Side-chain edits in a nanobody designed against a VRR-NUC domain

The target was a VRR-NUC domain-containing protein from Novosphingopyxis sp. YJ-S2-01, possibly a single domain of it: MPREAPKGASEVEIQASCKKRVEASFDAIMVAVPNGGKRSRWAAAQAKREGMRKGFPDTVIIGGLRNRGKVAFVEFKASSSLSTEQRDLLTTLHEAGHQCGVFRSQDTLADKLVDWGWL

The starting binder was a nanobody of 126 residues: QVQLQESGGGLVQAGGSLRLSCAASGNTDIIARLGWYRQAPGKERELVASITRRGITNYADSVKGRFTISRDNAKNTVYLQMNSLKPEDTAVYYCAARVGDWDRPGGGEPEIQYYWGQGTQVTVSS

Predicted complex (target, then binder):
């Protein structure tokens, strides 16, 4: 039985380091998708009406002029596995041909961006 | 960790119909596509039809218009309706689950794996 690994704490640190690395090393921005955080029932209903989709990847990396048209959908995980909804959406995006990945460090994300051809 | 159970094969005359079923069990949440492949004696196994959880289909050219794949997500079951059967459709039909493993230790893109059923014989007589 796992003793403790608070969801989100290590993931936030990984996501923050990845944002710094991506924006320093590539012509790109990394944008958080606001699926996290606690909401009242009213605010959650409002967000769903506005188009929030449960399980959508936590971040999107968007290319600048040297990376025209490139987008990558990225999920960050420390020790936990994907939820069913996260897995379904990532798989759907990947099957449609989008660049998608789950990353646990800035180094593996940066290596994959190079492999995908990001400048 | 995925088990597939096929049913519905058999002997049918040319022009006839069969419906194959495949029930998936185990860790079905990781299945990217469910589908059917077939292998005739002396030939390589080939894709017949596949379908995603969201209903996106892919068909071999040789079966388009005659075969229909469908999926019941609640039952984790995929069906292949085979109409206007021809002798060249004779083969062992295998259910397949294409799995994307997103939980790899190194991260990144998914590792792709296939799980296979035992196969069910379809024989189309002239």
């Amino acid at each position: 039985m796992p003793r403790e690994a608070p969801k989100g704490a290590s993931e936030v640190e990984i996501q923050a380091s990845c944002k710094k690395r991506v924006e320093a090393s590539f012509d790109a921005i990394m944008v958080a998708v606001p699926n996290g955080g606690k909401r009242s029932r009213w605010a959650a209903a409002q967000a769903k009406r506005e188009g929030m989709r449960k399980g959508f990847p936590d971040t999107v990396i968007i290319g600048g002029l040297r990376n025209r048209g490139k987008v990558a959908f990225v999920e960050f995980k420390a020790s936990s596995s994907l939820s069913t909804e996260q897995r379904d959406l990532l798989t759907t995006l990947h099957e449609a041909g989008h660049q998608c990945g789950v990353f646990r460090s800035q180094d593996t994300l940066a290596d994959k961006l190079v492999d995908w051809g990001w400048l | 960790q995925v088990q597939l159970q096929e049913s519905g094969g058999g002997l049918v005359q040319a022009g006839g119909s069969l419906r194959l079923s495949c029930a998936a069990s185990g860790n079905t949440d990781i299945i990217a596509r469910l589908g059917w492949y077939r292998q005739a004696p002396g030939k390589e196994r080939e894709l017949v039809a596949s379908i995603t959880r969201r209903g996106i289909t892919n068909y071999a050219d040789s079966v388009k218009g005659r075969f229909t794949i469908s999926r019941d997500n609640a039952k984790n079951t995929v069906y292949l309706q085979m109409n206007s059967l021809k002798p060249e459709d004779t083969a062992v039909y295998y259910c397949a689950a294409r799995v994307g493993d997103w939980d790899r230790p190194g991260g990144g893109e998914p590792e792709i794996q296939y799980y296979w059923g035992q196969g069910t014989q379809v024989t189309v007589s002239s």

The site centred on a target helix bearing Arg87, Asp88, Leu90, Thr91, Thr92, His94 and Glu95. Around it lay a strand from Cys100 to Phe103, the loop residues Ser81, Leu82 and Arg104, and the helical residues Thr108, Lys112 and Trp116. Numbering runs sequentially along each chain and follows no antibody scheme. All structures and outcomes here are predictions from modelling, and none was tested experimentally.

At the start, the binder's CDR3 laid Trp102 against both helix and strand and Pro110 against the target's His94. Binder Arg33 and Arg98 formed salt bridges with target Glu95, binder Arg53 with Asp88, Asp103 with Arg87, and Glu109 with Lys112. Each mutant was made from the best design so far, called the current lead, and compared with it.

The first mutant, p.Arg54Lys in CDR2, ranked about level with the starting design. The binder's Arg54 had sat near the target's Arg53, a like charge. Lysine made no lasting contact with the target, and exchanging one long, positive side chain for another brought no evident benefit. The edit was not kept.

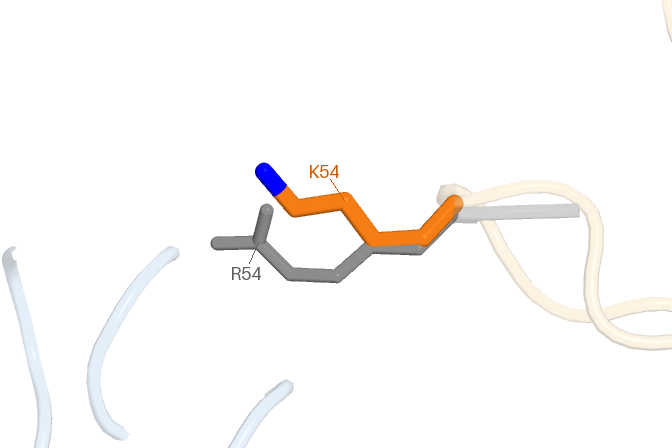
The p.Arg54Lys edit, with the old binder laid onto the new pose, the old side chain gray and the new one orange; target residues, blue in the close-ups, are too distant to appear here. Only one of the repeated predictions is pictured each time, with dashes for its possible hydrogen bonds; some don't hold up in repeat predictions, and the text doesn't count them.

With p.Gly100Ile + p.Asp103Glu in CDR3, predicted affinity was essentially unchanged. Gly100 had only grazed the target's Arg87, whereas isoleucine rested against Glu95. The longer Glu103 kept the salt bridge to Arg87, reached target Ser81 and Leu82, and hydrogen-bonded to the Leu82 backbone. Elsewhere, binder Glu109 settled against Lys112, while binder Arg33 lost its packing with Glu95. The added contacts gave no net gain, and neither edit was retained.

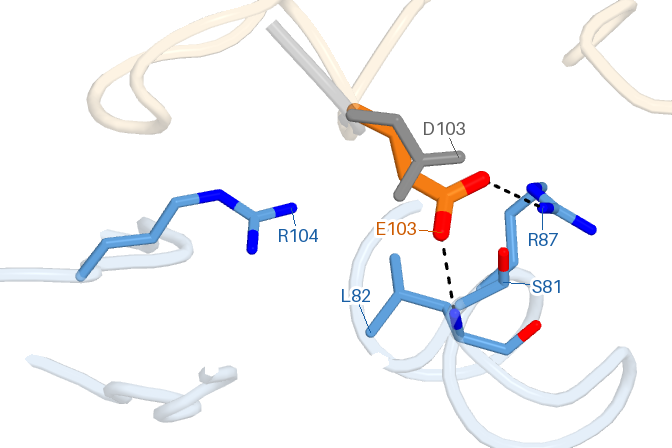
The p.Asp103Glu edit, with target Ser81, Leu82, Arg87 and Arg104.

The mutant p.Gly100Leu was expected to be a stronger binder. Where glycine had offered no side chain, leucine lay across the target's Thr91, His94 and Glu95. Even polar residues present surfaces suited to packing, such as a methyl group, a ring face or a short carbon chain, and covering these probably explained the gain. This mutant became the current lead.

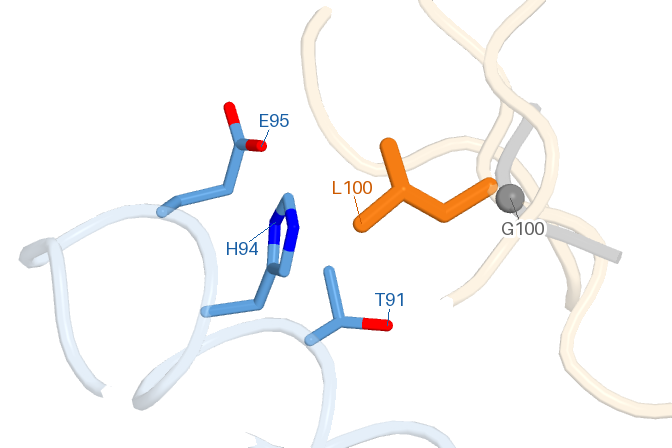
The p.Gly100Leu edit, with target Thr91, His94 and Glu95.

Predicted affinity rose with p.Asp29Thr + p.Arg53His. In CDR1, Asp29 had brushed the target's Arg87, and threonine made no persistent contact. In CDR2, the binder's Arg53 gave up its salt bridge to Asp88, but histidine hydrogen-bonded to the Asp88 backbone and to Thr92 while nestling against Thr91 and Thr92. A compact polar ring may have fitted the helix better than a long, flexible arginine, although the two edits were never separated and neither can take the credit alone. Both were carried forward.

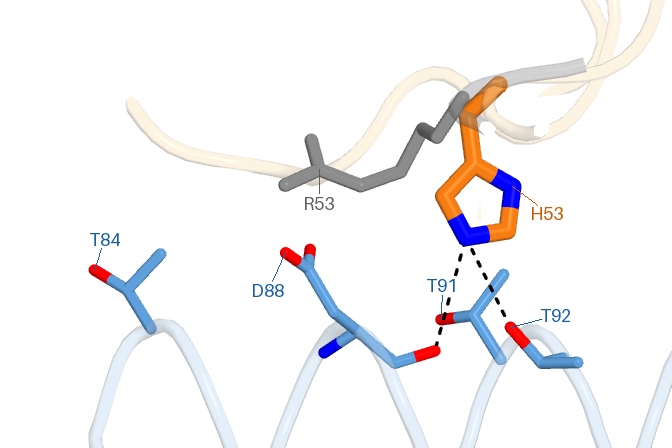
The p.Arg53His edit, with target Thr84, Asp88, Thr91 and Thr92.

For p.Arg54Asn, the predicted effect was positive. Arginine's placement near the target's Arg53 gave way to a light touch between asparagine and Thr92. Since lysine here had made no difference, the likely benefit lay in having a shorter, uncharged side chain, free of any repulsion from the target's arginine. The edit joined the current lead.

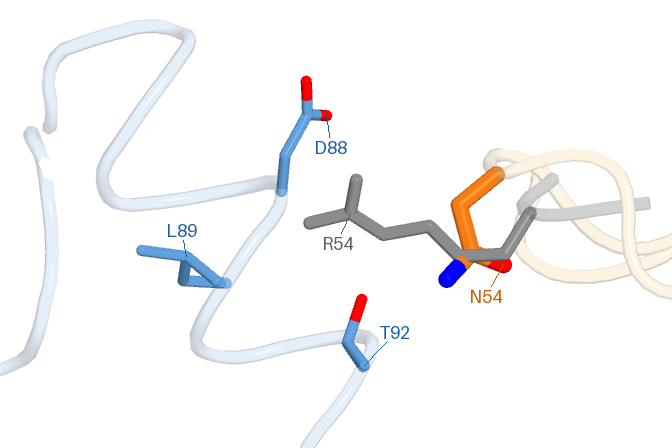
The p.Arg54Asn edit, with target Asp88, Leu89 and Thr92.

The CDR3 mutant p.Pro110Phe scored far below the current lead. Proline had rested on the target's His94, and with phenylalanine the complex could not be modelled reliably, so no new contacts could be read. Proline restricts the backbone, and it may have held the loop in shape while fitting a space too small for an aromatic ring. Pro110 stayed.

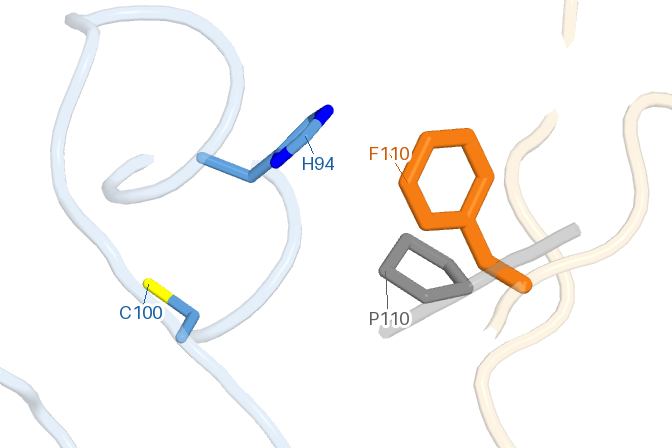
The p.Pro110Phe edit, with target His94 and Cys100.

With p.Leu100Phe, predicted affinity fell sharply. In the current lead, Leu100 lay against the target's His94 and Glu95, whereas phenylalanine met Thr91 and Glu95 and left His94. CDR1 suffered too: binder Ile30, which by now rested on Asp88 and Thr91, lost those contacts, and Ala32 parted from Glu95. The rigid ring may have shifted the binder on the helix, and leucine was retained.

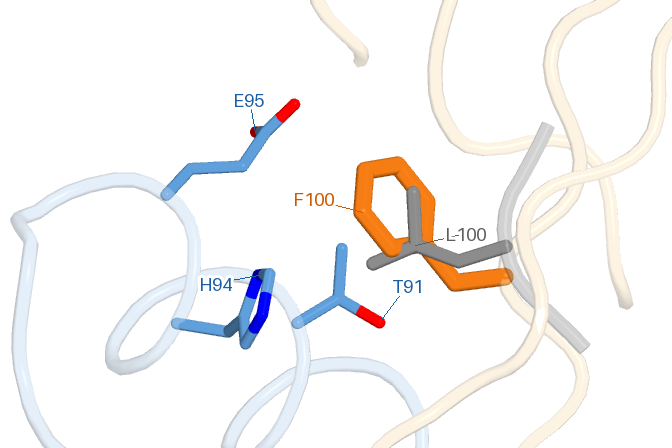
The p.Leu100Phe edit, with target Thr91, His94 and Glu95.

The mutant p.Gly108Lys, also in CDR3, was expected to be a much weaker binder. Its backbone still hydrogen-bonded to that of the target's Val102, as glycine's had, and binder Ile112 even gained packing with His94. The contacts therefore did not explain the loss. Possibly the loop needed glycine's backbone freedom, or a positive charge was unwelcome near the target's basic residues. The edit was dropped.

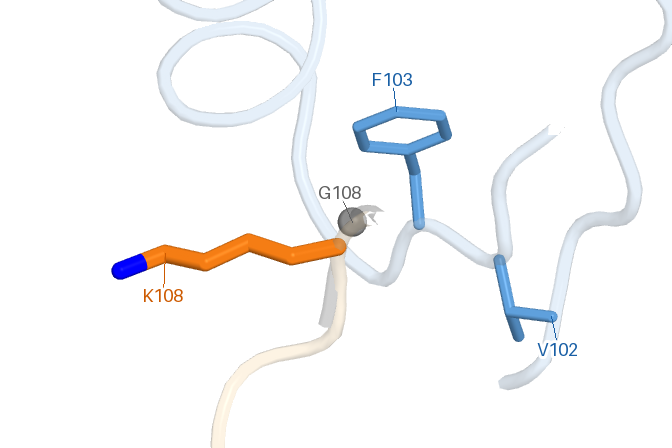
The p.Gly108Lys edit, with target Val102 and Phe103.

For p.Gly106Arg, the predicted effect was neutral. This CDR3 glycine had skimmed the target's Thr108, and arginine made only glancing contact with Thr108 and target Arg104. Elsewhere, binder Arg33 lost its salt bridge to Glu95. The position seemed peripheral enough to accept a long side chain without profiting from it, and the current lead stood.

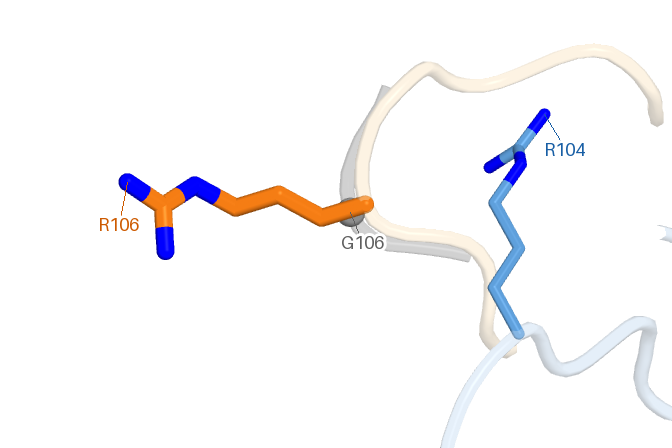
The p.Gly106Arg edit, with target Arg104.

The pair p.Asn54Thr + p.Pro110Leu ranked far worse. The binder's Asn54 had lightly touched Thr92 and its Pro110 had lain against His94, but the mutant yielded no trustworthy placement on the target. The earlier result with phenylalanine made the loss of proline the likelier cause, though threonine's share remained unknown. Neither edit was kept.

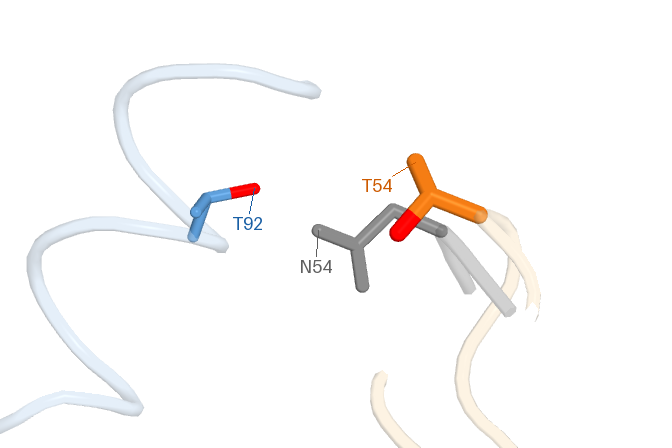
The p.Asn54Thr edit, with the mutant laid onto the earlier design's pose beside target Thr92.

Predicted affinity dropped steeply with p.Ile112His in CDR3. Isoleucine had made only marginal contact with the target's His94, and histidine held none. Binder Glu109 came close to the like-charged target Asp115, and binder Ile30 lost its hold on Asp88 and Thr91. Such distant changes suggested that Ile112 helped position the binder's loops despite its small direct role, and it stayed.

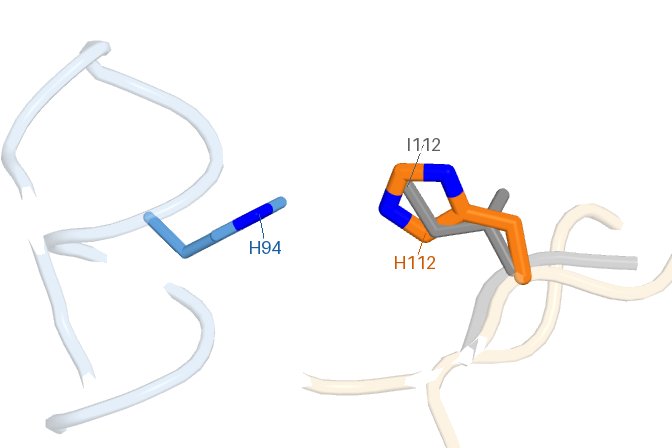
The p.Ile112His edit, with target His94.

For p.Ala32Arg + p.Gly106Leu, the predicted effect was strongly negative. In CDR1, Ala32 had sat against the target's Glu95, while arginine lay on Thr91 and hydrogen-bonded to Thr92. Leu106 lost glycine's faint contact with Thr108. Binder Trp102 gained contact with target Gly101, but binder Ile30 came away from Arg87, Asp88 and Thr91. Because position 106 had tolerated arginine, crowding at position 32 was the more plausible cause, though it was not isolated. Both edits were discarded.

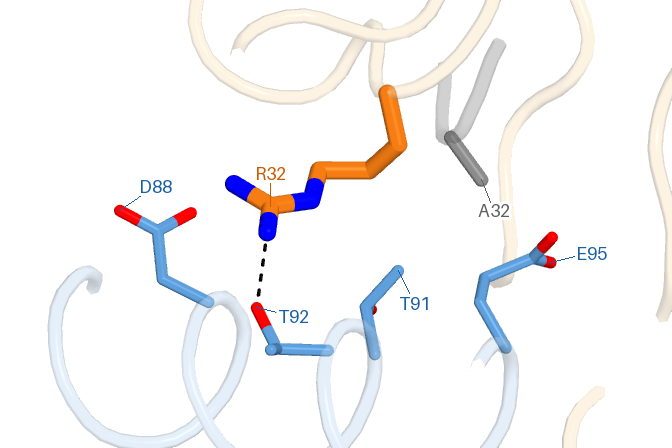
The p.Ala32Arg edit, with target Asp88, Thr91, Thr92 and Glu95.

The mutant p.Leu100Ile scored below the current lead. Leucine had touched both His94 and Glu95 on the target, but isoleucine reached only Glu95, as it had in the earlier double mutant. The two are isomers, and isoleucine's branch next to the backbone probably gave it the less suitable shape for covering His94. Leucine remained.

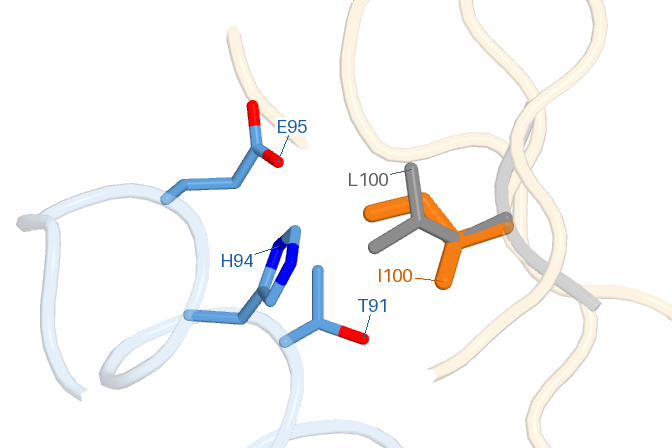
The p.Leu100Ile edit, with target Thr91, His94 and Glu95.

The CDR3 pair p.Pro105Ile + p.Pro110Phe was expected to bind far more weakly. Pro105 had just grazed the target's Arg104, and isoleucine instead leaned on Val102. Phe110 kept contact with His94, yet binder Ile30 lost Arg87, Asp88 and Thr91. Phe110 alone had already carried a large predicted cost, so touching His94 was apparently no substitute for proline's shape. The pair was not carried forward.

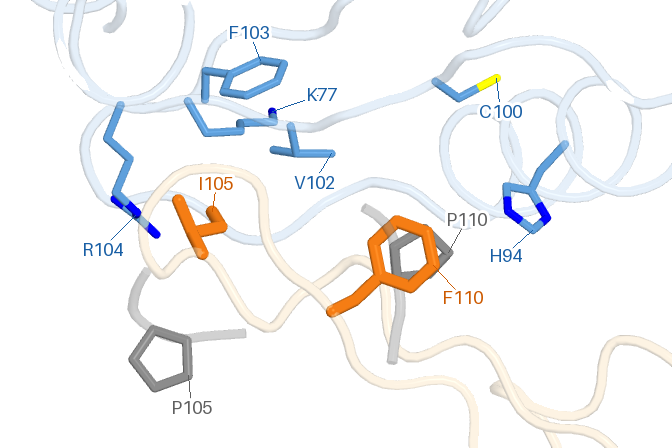
The p.Pro105Ile + p.Pro110Phe edits, with target Lys77, His94, Cys100, Val102, Phe103 and Arg104.

With p.Pro105Ala, predicted affinity held steady. Alanine brushed the target's Arg104 much as proline had, although binder Trp102 lost contact with target Cys100. This proline's ring seemed dispensable, but removing it offered no advantage, and the current lead was unchanged.

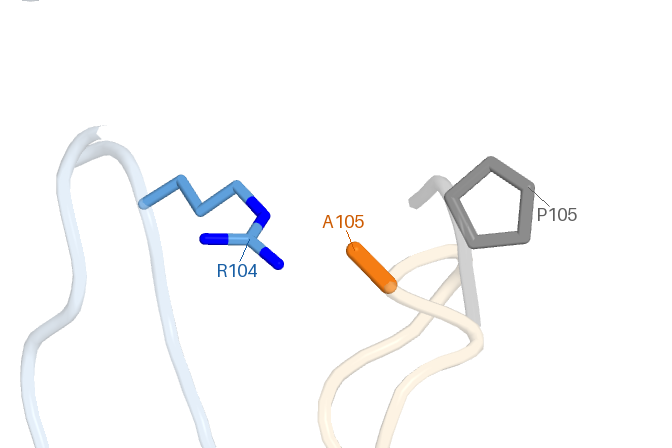
The p.Pro105Ala edit, with target Arg104.

The mutant p.Pro105Val ranked about the same as the current lead. Valine, like proline, stayed at the fringe of the target's Arg104. Together with alanine, it suggested an exposed position that accepted small side chains without much preference. The edit was not adopted.

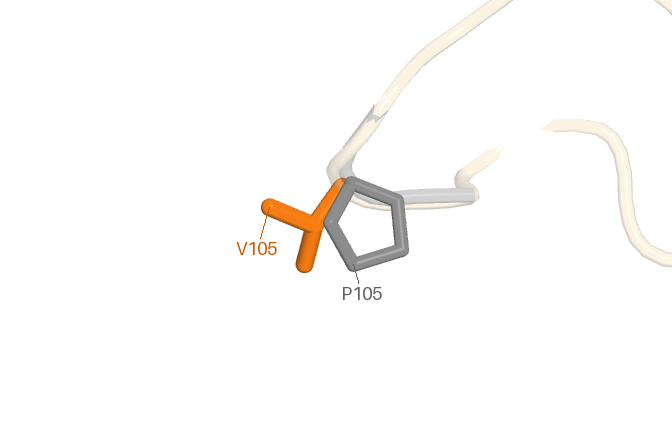
The p.Pro105Val edit, with no target residue near enough to be drawn.

For p.Asp103Asn, the predicted effect was negligible. Aspartate had formed a salt bridge with the target's Arg87, which neutral asparagine exchanged for a slight touch on Ser81. Exposed salt bridges often add little, because both charges are already well solvated by water, and that may have applied here. Asp103 was left in place.

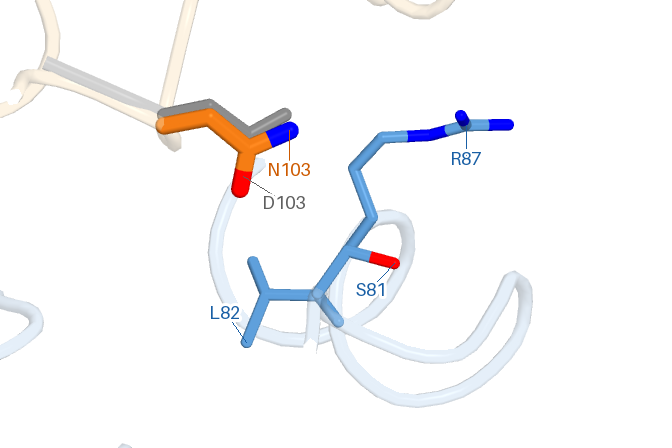
The p.Asp103Asn edit, with target Ser81, Leu82 and Arg87.

The mutant p.Ile112Ala was expected to be a weaker binder. Isoleucine's marginal contact with the target's His94 disappeared with the shorter side chain, which seemed too little to explain the loss. With histidine also disfavored, the inference was that hydrophobic bulk here supported CDR3. The edit was dropped.

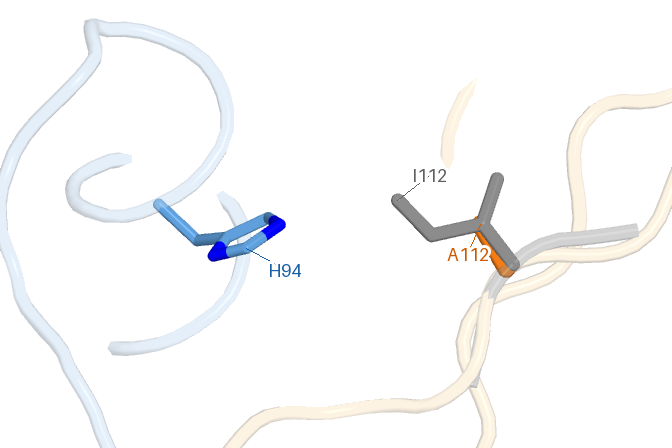
The p.Ile112Ala edit, with target His94.

The best design overall carried p.Asp29Thr + p.Arg53His + p.Arg54Asn + p.Gly100Leu. It ranked far better than the start, and its interface was predicted with moderate confidence.

Its sequence was: QVQLQESGGGLVQAGGSLRLSCAASGNTTIIARLGWYRQAPGKERELVASITHNGITNYADSVKGRFTISRDNAKNTVYLQMNSLKPEDTAVYYCAARVLDWDRPGGGEPEIQYYWGQGTQVTVSS

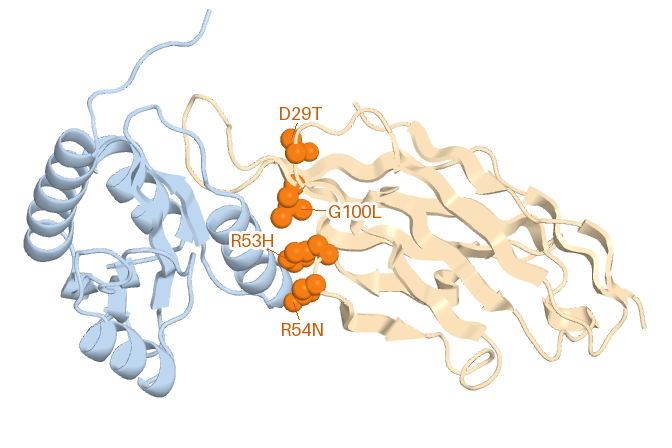
The whole final complex, with the target pale blue, the binder pale orange and the side chains that differ from the start shown as orange spheres.

The predictions favored a binder fitted closely to the target helix from Arg87 to Glu95. Binder Trp102 had the broadest footprint, spanning Leu82, the helix and the adjacent strand and hydrogen-bonding to Thr91. Binder Arg33 and Arg98 paired with Glu95, and Glu109 engaged Lys112 and Trp116, although none of these four binder residues was itself varied. For covering His94 and Glu95, position 100 preferred leucine to glycine, isoleucine or phenylalanine. In CDR2, the favored arrangement was a hydrogen-bonding histidine at 53, introduced together with Thr29, beside a short, neutral asparagine at 54.

The predictions also favored keeping Gly108 against the target strand, Pro110 against His94, a bulky aliphatic Ile112 and, less certainly, a small Ala32. Binder positions 103, 105 and 106 tolerated some substitutions without reward. The changes to avoid were extra bulk at 100, 108 or 110, a small or polar residue at 112, and edits that pulled the binder's Ile30 off the helix, a loss shared by several of the poorest-ranking mutants.